Client: A phenylalanine on a target loop stands out at this site. How does the nanobody meet it? The target is a pilus assembly protein from Nocardiopsis.

Target: MFVMLLGILQYGLWAHAHHRAQAVATEALAAARAFGGSAGEGRSRGHALAEDLGGTVLRDVRVRVERGDATTSTRVDGTAISLVPGWNPSVSTTLSGPTEHVDGAAR

Starting nanobody: QVQLQESGGGLVQAGDSLRLSCAASGRTFSIVAMGWFRQAPGKEREFVAASSEETQIADSVKGRFTISRNNAKNTVYLQMNSLKPEDTAVYYCVARADYYDYYSGHYKPAYYWGQGTQVTVSS

Predicted starting complex, target first:
Amino acid sequence: MFVMLLGILQYGLWAHAHHRAQAVATEALAAARAFGGSAGEGRSRGHALAEDLGGTVLRDVRVRVERGDATTSTRVDGTAISLVPGWNPSVSTTLSGPTEHVDGAAR
Amino acid sequence: QVQLQESGGGLVQAGDSLRLSCAASGRTFSIVAMGWFRQAPGKEREFVAASSEETQIADSVKGRFTISRNNAKNTVYLQMNSLKPEDTAVYYCVARADYYDYYSGHYKPAYYWGQGTQVTVSS
């Protein structure tokens, strides 16, 4: 019973961290893919959101952004809260979208 | 809301230079990028240059065109050197201003366009 409750709580903490990583990746991607966007802007916007959300649920946030000619991609890595001493549960998410050269900015 | 005013277009000879200007007014504090597109008769509008944290220039004009920005005046400039007849087009200024979208919980881009300035390069 006690181990099962800890398992449920640990999964909830991991899932919460994962959702935060997805939010960070979404913010980074939106900035990086937009007209006049850059990998640097994407990383900055992602880290700013991670900082605003706080470092307790998702910590050691790393944001990688690649703005290609056709496709922009982001990867966010981080560490969730662990209820097990010495264990560092990881989260990772990757999002991609089209690079705006023509469609959104051309309007 | 942001308003854009282009200036500097005209008729020039091949090999000449022109400098386009675009001044933004209104809610300019939210502008994160400014740049230029062009549309030649019978062709689709194409990207020319953008200025933000970095500069971006289309391969077709790299080495001939440069973009610069005066953030204090919210003005972007396109220096066009070694002009060719193929550069003949209407040049549009564009600005990206991000806004907060409460439904998504994210900032999203909004785009504002100038009316365009004609550049004609005769051979």
């Amino acid at each position: 019973m006690f181990v099962m409750l800890l398992g449920i709580l640990q999964y909830g903490l991991w899932a919460h961290a994962h959702h935060r990583a997805q939010a960070v990746a979404t913010e980074a991607l939106a900035a990086a893919r937009a007209f006049g966007g850059s990998a640097g802007e994407g990383r900055s916007r992602g880290h700013a959101l991670a900082e605003d959300l706080g470092g307790t649920v998702l910590r050691d946030v790393r944001v990688r952004v690649e703005r290609g000619d056709a496709t922009t991609s982001t990867r966010v890595d981080g560490t969730a809260i662990s209820l097990v001493p010495g264990w560092n549960p990881s989260v990772s998410t990757t999002l991609s979208g089209p690079t705006e050269h023509v469609d959104g900015a051309a309007r | 809301q942001v308003q854009l005013q282009e200036s500097g277009g005209g008729l020039v000879q091949a090999g000449d230079s022109l400098r386009l200007s675009c001044a933004a007014s209104g809610r300019t504090f939210s502008i994160v990028a400014m740049g230029w597109f062009r549309q030649a008769p019978g062709k689709e509008r194409e990207f020319v240059a953008a200025s933000s944290e970095e500069t971006q220039i289309a391969d077709s004009v790299k080495g001939r065109f440069t973009i610069s920005r005066n953030n204090a005046k919210n003005t972007v400039y396109l220096q066009m050197n070694s002009l060719k007849p193929e550069d003949t087009a209407v040049y549009y200024c564009v600005a990206r201003a991000d806004y907060y979208d409460y439904y998504s919980g994210h900032y999203k881009p909004a785009y504002y366009w100038g009316q365009g300035t004609q550049v004609t390069v005769s051979s």

Consultant: The binder surrounds that residue, target Phe35, with Ala33, Phe37, Phe47, Ala50, Val94, Arg96 and Tyr111. Its CDR3 also reaches the target's helices. Numbering is sequential along each chain, not an antibody scheme. All structures and binding outcomes here are computed, not measured.

Client: Each trial makes swaps in the best binder so far, the reference. What do H106T, P109Y and A110Y do in CDR3?

Consultant: Predicted binding is greatly improved, and this becomes the reference. Thr106 trades histidine's hydrogen bond to target Glu27 for packing against Glu27 and Leu49. Where proline touched target Ala34, Tyr109 covers Ala30 and Ala31 and hydrogen-bonds to Arg45, plausibly suiting a patch both nonpolar and charged. Position 110 makes no lasting contact either way. No swap earns individual credit.

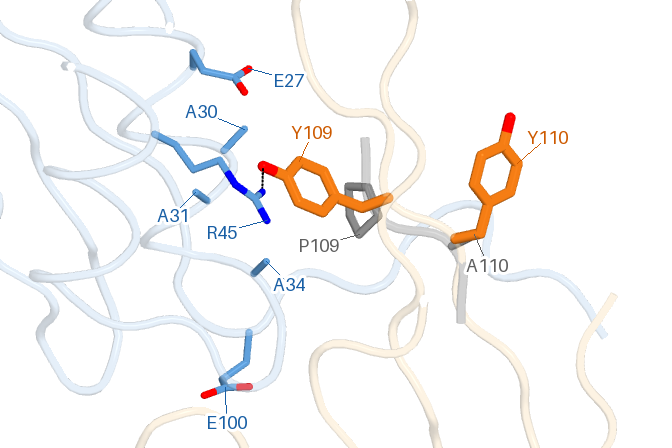
P109Y and A110Y near target Ala30, Ala31 and Arg45, with old side chains gray, new ones orange and target residues blue. The close-ups each come from a single predicted structure, whose polar contacts are dashed; the discussion ignores those that don't recur across predictions.

Client: What about S52G in CDR2, with Y107R and Y111N in CDR3?

Consultant: Predicted binding is sharply reduced. Glycine loses serine's hydrogen bond to the backbone of target Gly36. Arg107 pairs with target Glu27 but puts positive charge beside Arg45, where tyrosine packed. Asn111 gives up packing on target Phe35 and Val102 for a hydrogen bond to Glu100.

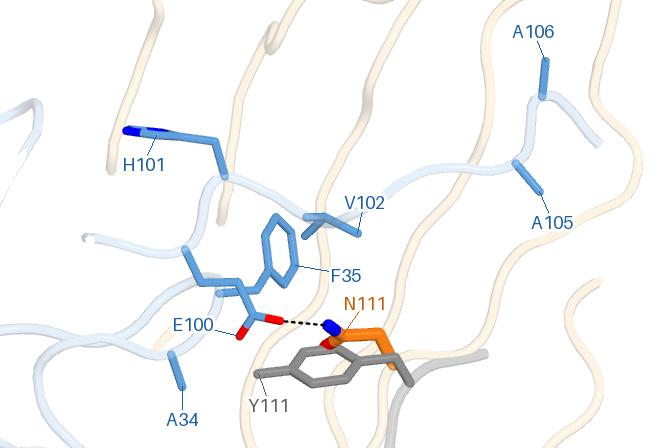
Y111N with target Phe35, Glu100 and Val102.

Client: And D98S with Y111N, both in CDR3?

Consultant: Predicted binding is much reduced, and no reliable pose emerges. Serine cannot replace Asp98's salt bridge to target Arg45, which may matter, though the ring at binder position 111 goes too.

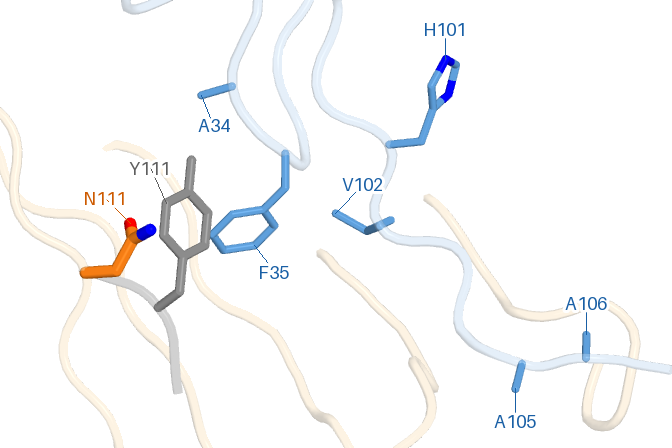
Y111N near target Phe35 and Val102.

Client: How do Y107R, Y111N and neighboring Y112F fare?

Consultant: They leave predicted binding greatly reduced. Arg107 again lies against target Arg45, now without a salt bridge to Glu27. Asn111 bonds to target Glu100, while Phe112 loses tyrosine's contact with target Ala106.

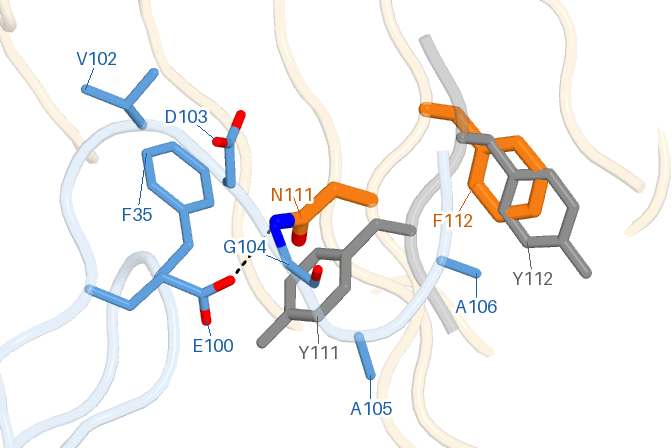
Y111N and Y112F with target Phe35, Glu100 and Ala106.

Client: Suppose Y107R comes with Q56D and D59E in CDR2?

Consultant: Predicted binding is again far reduced. Asp56 forms a salt bridge with target Arg67 but drops glutamine's contacts with Gly36 and Gly37. Glu59 escapes a like-charge encounter with target Asp69. However, Arg107 adds one with target Arg45, which loses its salt bridge to binder Asp98.

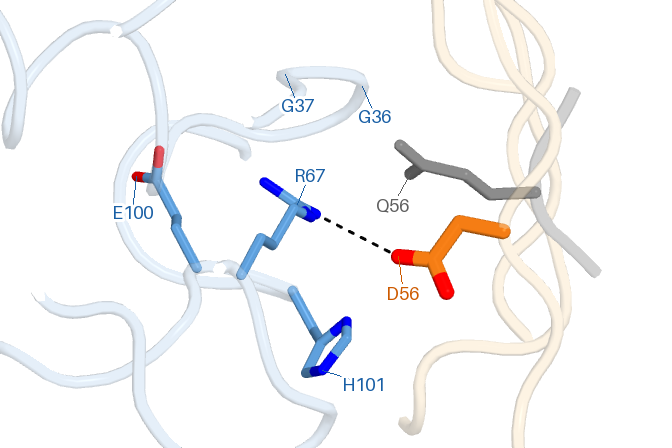
Q56D with target Gly36, Gly37 and Arg67.

Client: What of V32S in CDR1, plus Y107R?

Consultant: Predicted binding is heavily reduced, with no trustworthy pose. Val32 only grazed target Glu41 and Arg45, so I suspect charge repulsion from Arg107 more, without proof.

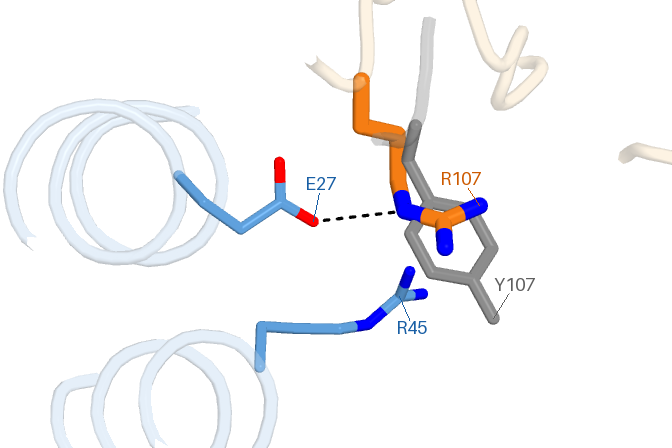
Y107R with target Glu27 and Arg45.

Client: And just Y107R with Y111N?

Consultant: A large reduction in predicted binding follows, so the earlier drops need neither S52G nor Y112F. Asn111 reaches target Glu100 and Arg107 bridges to Glu27, but repulsion from target Arg45 may outweigh those gains.

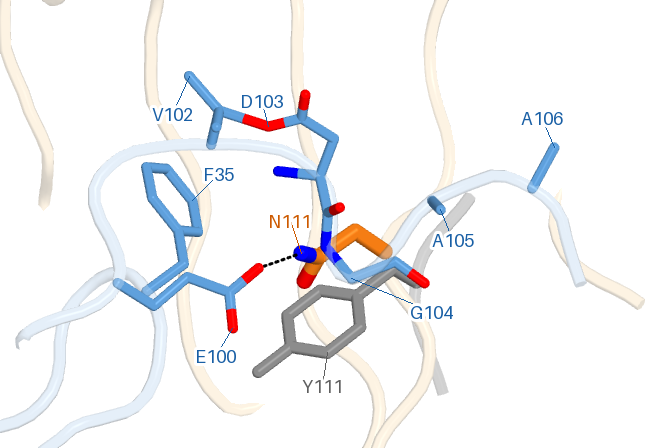
Y111N among target Phe35, Glu100 and Val102.

Client: What happens with S52G and E54Y in CDR2, plus Y109R?

Consultant: Predicted binding is strongly reduced, and the pose is uncertain. Ser52's hydroxyl goes, Glu54 against target Ser38 turns bulky, and arginine replaces the tyrosine bonded to target Arg45. That could set like charges together.

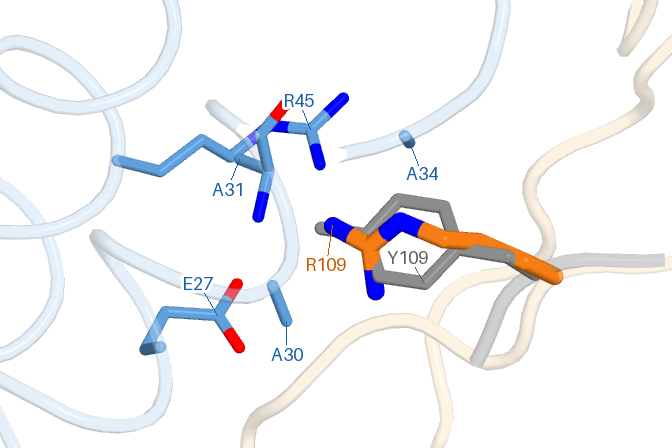
Y109R with target Ala30, Ala31 and Arg45.

Client: How about A33T in CDR1 with Y109S?

Consultant: The pair greatly reduces predicted binding and yields no dependable pose. Threonine may crowd target Phe35 where alanine fitted, and serine is probably too short to cover target Ala30 and Ala31 and reach Arg45.

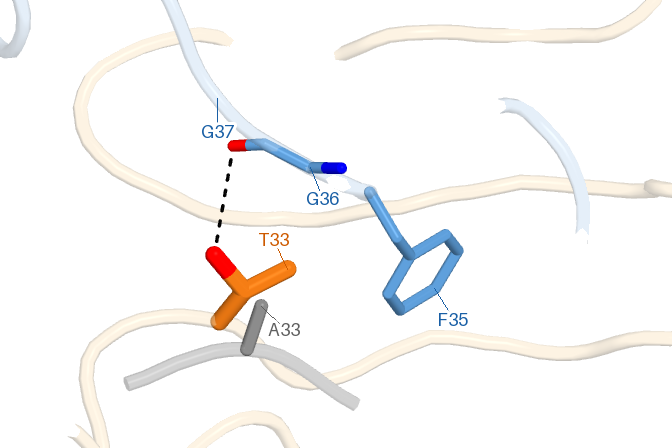
A33T beside target Phe35 and Gly36.

Client: And V32S with the reversions T106H and Y110A?

Consultant: Predicted binding is plainly reduced. His106 only brushes target Glu27, whereas threonine packed against it and Leu49, suggesting the compact residue fits better. Positions 32 and 110 make little or no contact, before or after.

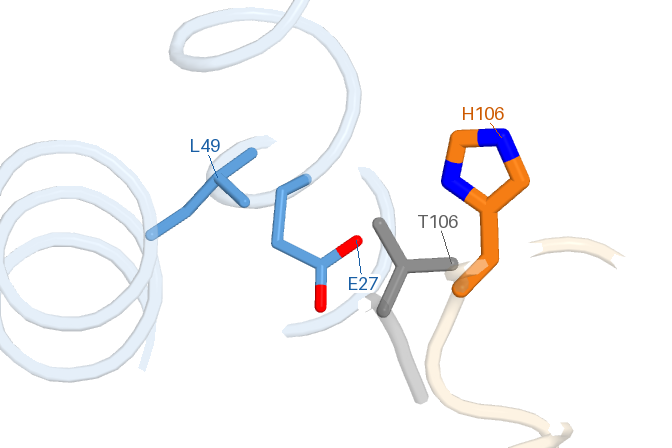
T106H with target Glu27 and Leu49.

Client: What does Y100P in CDR3 do alongside Y111N?

Consultant: Predicted binding is greatly improved, making this the new reference. Tyr100 only skimmed target Asp52, and proline has no lasting contact. Asn111 again exchanges packing on target Phe35 for a bond to Glu100, and binder Tyr109 gains one to target Glu27. Proline might stiffen the loop favorably, but neither swap is isolated. Evidently Asn111 is acceptable in the right company.

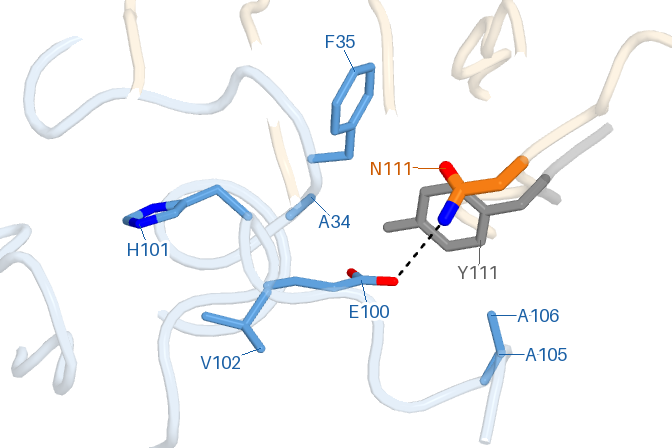
Y111N with target Phe35, Glu100 and Val102.

Client: From there, what about E54L and Y107F?

Consultant: Predicted binding is essentially unchanged, so the reference stays. Phe107 keeps the backbone hydrogen bond to target Glu27 and the packing on Arg45, suggesting tyrosine's hydroxyl is dispensable. Leu54 makes lighter contact with target Ser38 than glutamate did.

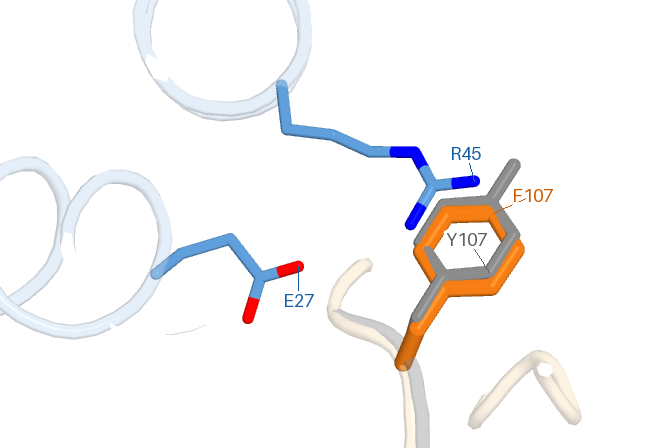
Y107F with target Glu27 and Arg45.

Client: And G35S in CDR1, with Y107Q and Y109A?

Consultant: Predicted binding is severely reduced, without a credible pose. Both rings that met target Arg45 disappear, and alanine cannot make Tyr109's side-chain hydrogen bonds. Binder Gly35 lay at the edge of target Phe35, where serine may intrude.

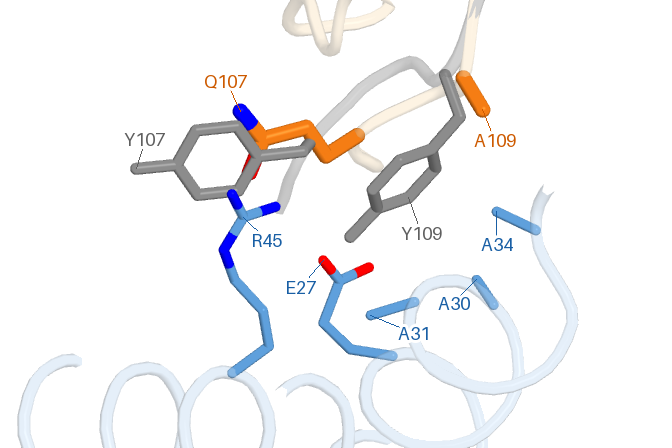
Y109A and Y107Q overlaid on the reference pose, with target Glu27, Ala31 and Arg45.

Client: What comes of E54H, R96W and Y107K?

Consultant: Much reduced predicted binding, and an unresolved pose. In CDR3, Arg96 packed on target Ala34 and Phe35, bonded to the Phe35 backbone and paired with Glu41. Tryptophan cannot supply that charge. Lysine may repel target Arg45, while histidine's effect near target Ser38 is unclear.

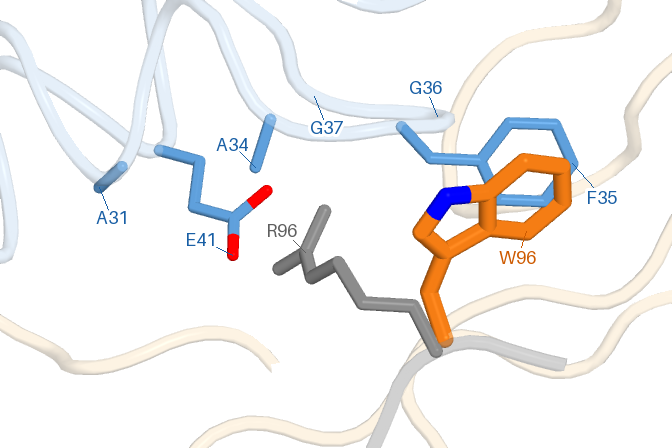
R96W overlaid on the reference pose, with target Ala34, Phe35 and Glu41.

Client: How do A50G and S52N in CDR2 fare with V94A in CDR3?

Consultant: Predicted binding is reduced steeply, and placement is unreliable. Ala50 and Val94 both touched target Phe35, so shrinking them probably loosens its pocket. Asparagine may be too large for serine's place against target Gly36.

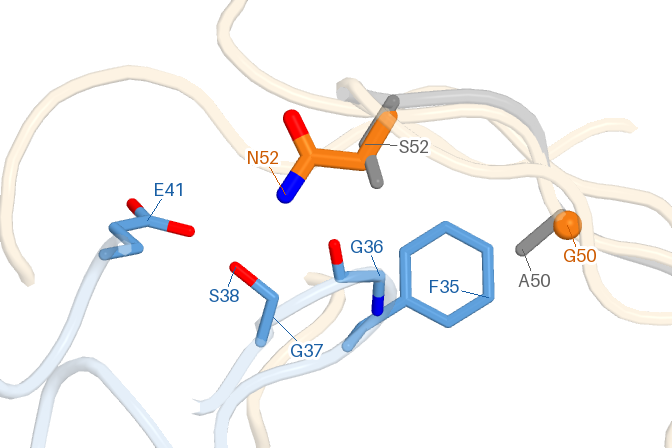
S52N and A50G overlaid on the reference pose, with target Phe35 and Gly36.

Client: What about S52D with Y109F?

Consultant: Together they leave predicted binding far reduced and the pose in doubt. Aspartate cannot donate a hydrogen bond to the backbone of target Gly36 as serine can. Phenylalanine lacks the hydroxyl available to target Glu27 and Arg45. Either change could be responsible.

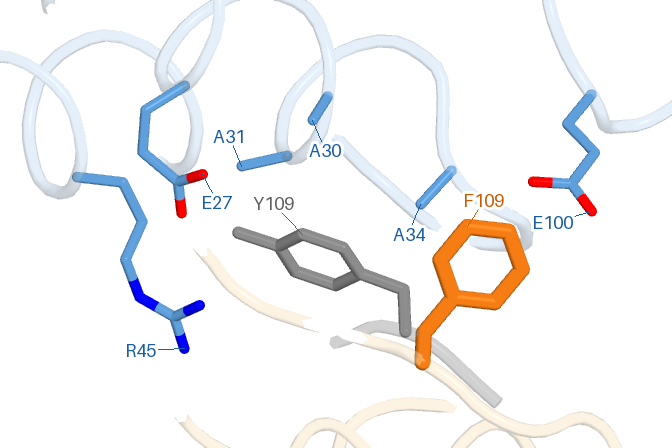
Y109F overlaid on the reference pose, with target Glu27, Ala30 and Arg45.

Client: And V32S with Y107R on this reference?

Consultant: Predicted binding is clearly reduced, though this time a pose holds. Ser32 loses valine's faint contact with target Glu41. Arg107 keeps the backbone bond to target Glu27 but sits against Arg45, whose salt bridge to binder Asp98 disappears, again suggesting a charge conflict.

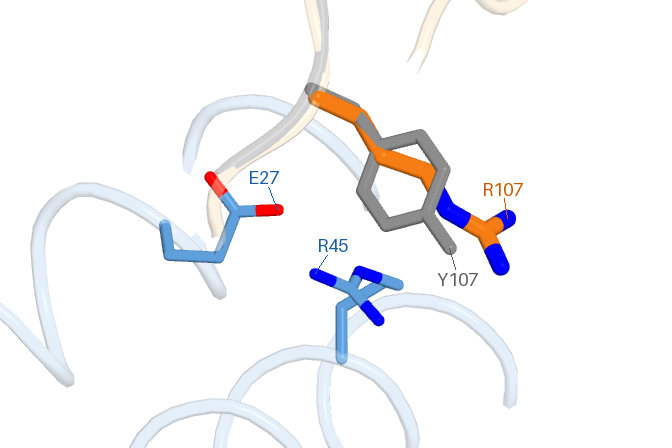
Y107R beside target Glu27 and Arg45.

Client: What do V32I, E53I in CDR2, and Y109F give?

Consultant: The reduction in predicted binding is large, with no convincing pose. Val32 and Glu53 only grazed target Glu41, so the missing hydroxyl at binder position 109 is a natural suspect, although the isoleucines could contribute.

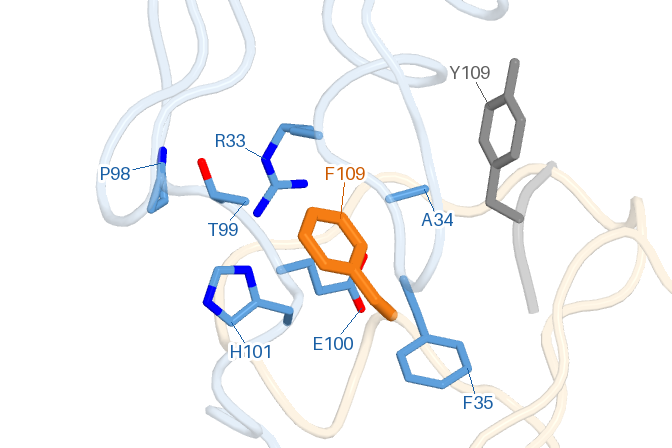
Y109F overlaid on the reference pose, with target Ala34, Phe35 and Glu100.

Client: Which design comes out best overall?

Consultant: The one carrying Y100P, H106T, P109Y, A110Y and Y111N. Its predicted binding is greatly improved over the start, and its modelled interface is confident.

Final nanobody: QVQLQESGGGLVQAGDSLRLSCAASGRTFSIVAMGWFRQAPGKEREFVAASSEETQIADSVKGRFTISRNNAKNTVYLQMNSLKPEDTAVYYCVARADYPDYYSGTYKYYNYWGQGTQVTVSS

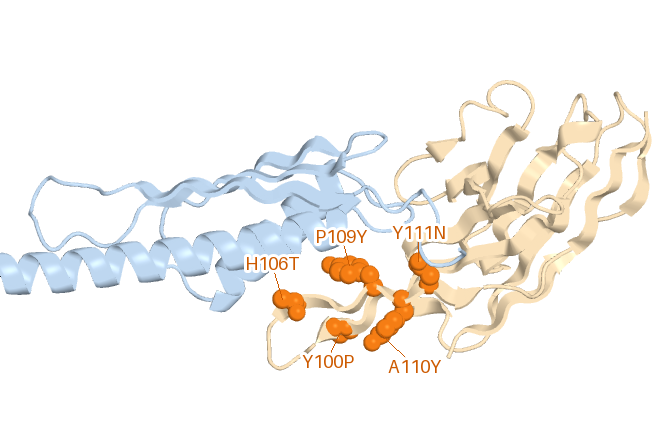
The whole final complex, with the target pale blue, the binder pale orange and side chains that differ from the start as orange spheres.

Client: So what does this target want from a binder?

Consultant: The predictions favor a snug nonpolar pocket for target Phe35, built from binder Ala33, Phe37, Phe47, Ala50 and Val94. Binder Ser52 and Gln56 supply hydrogen bonds to the adjoining loop backbone, while Arg96 and Asp98 complement target Glu41 and Arg45.

Along the target's helices, they favor compact Thr106, an uncharged aromatic ring at binder position 107, and Tyr109, which covers alanines and bonds to target Glu27 and Arg45. Binder Asn111 meets target Glu100, but improves predicted binding only when paired with Pro100 in the binder.

Since the swaps come in groups, the cautions are inferences: avoid positive charge facing target Arg45, resizing the pocket around target Phe35, and removing the hydroxyls of binder Ser52 and Tyr109.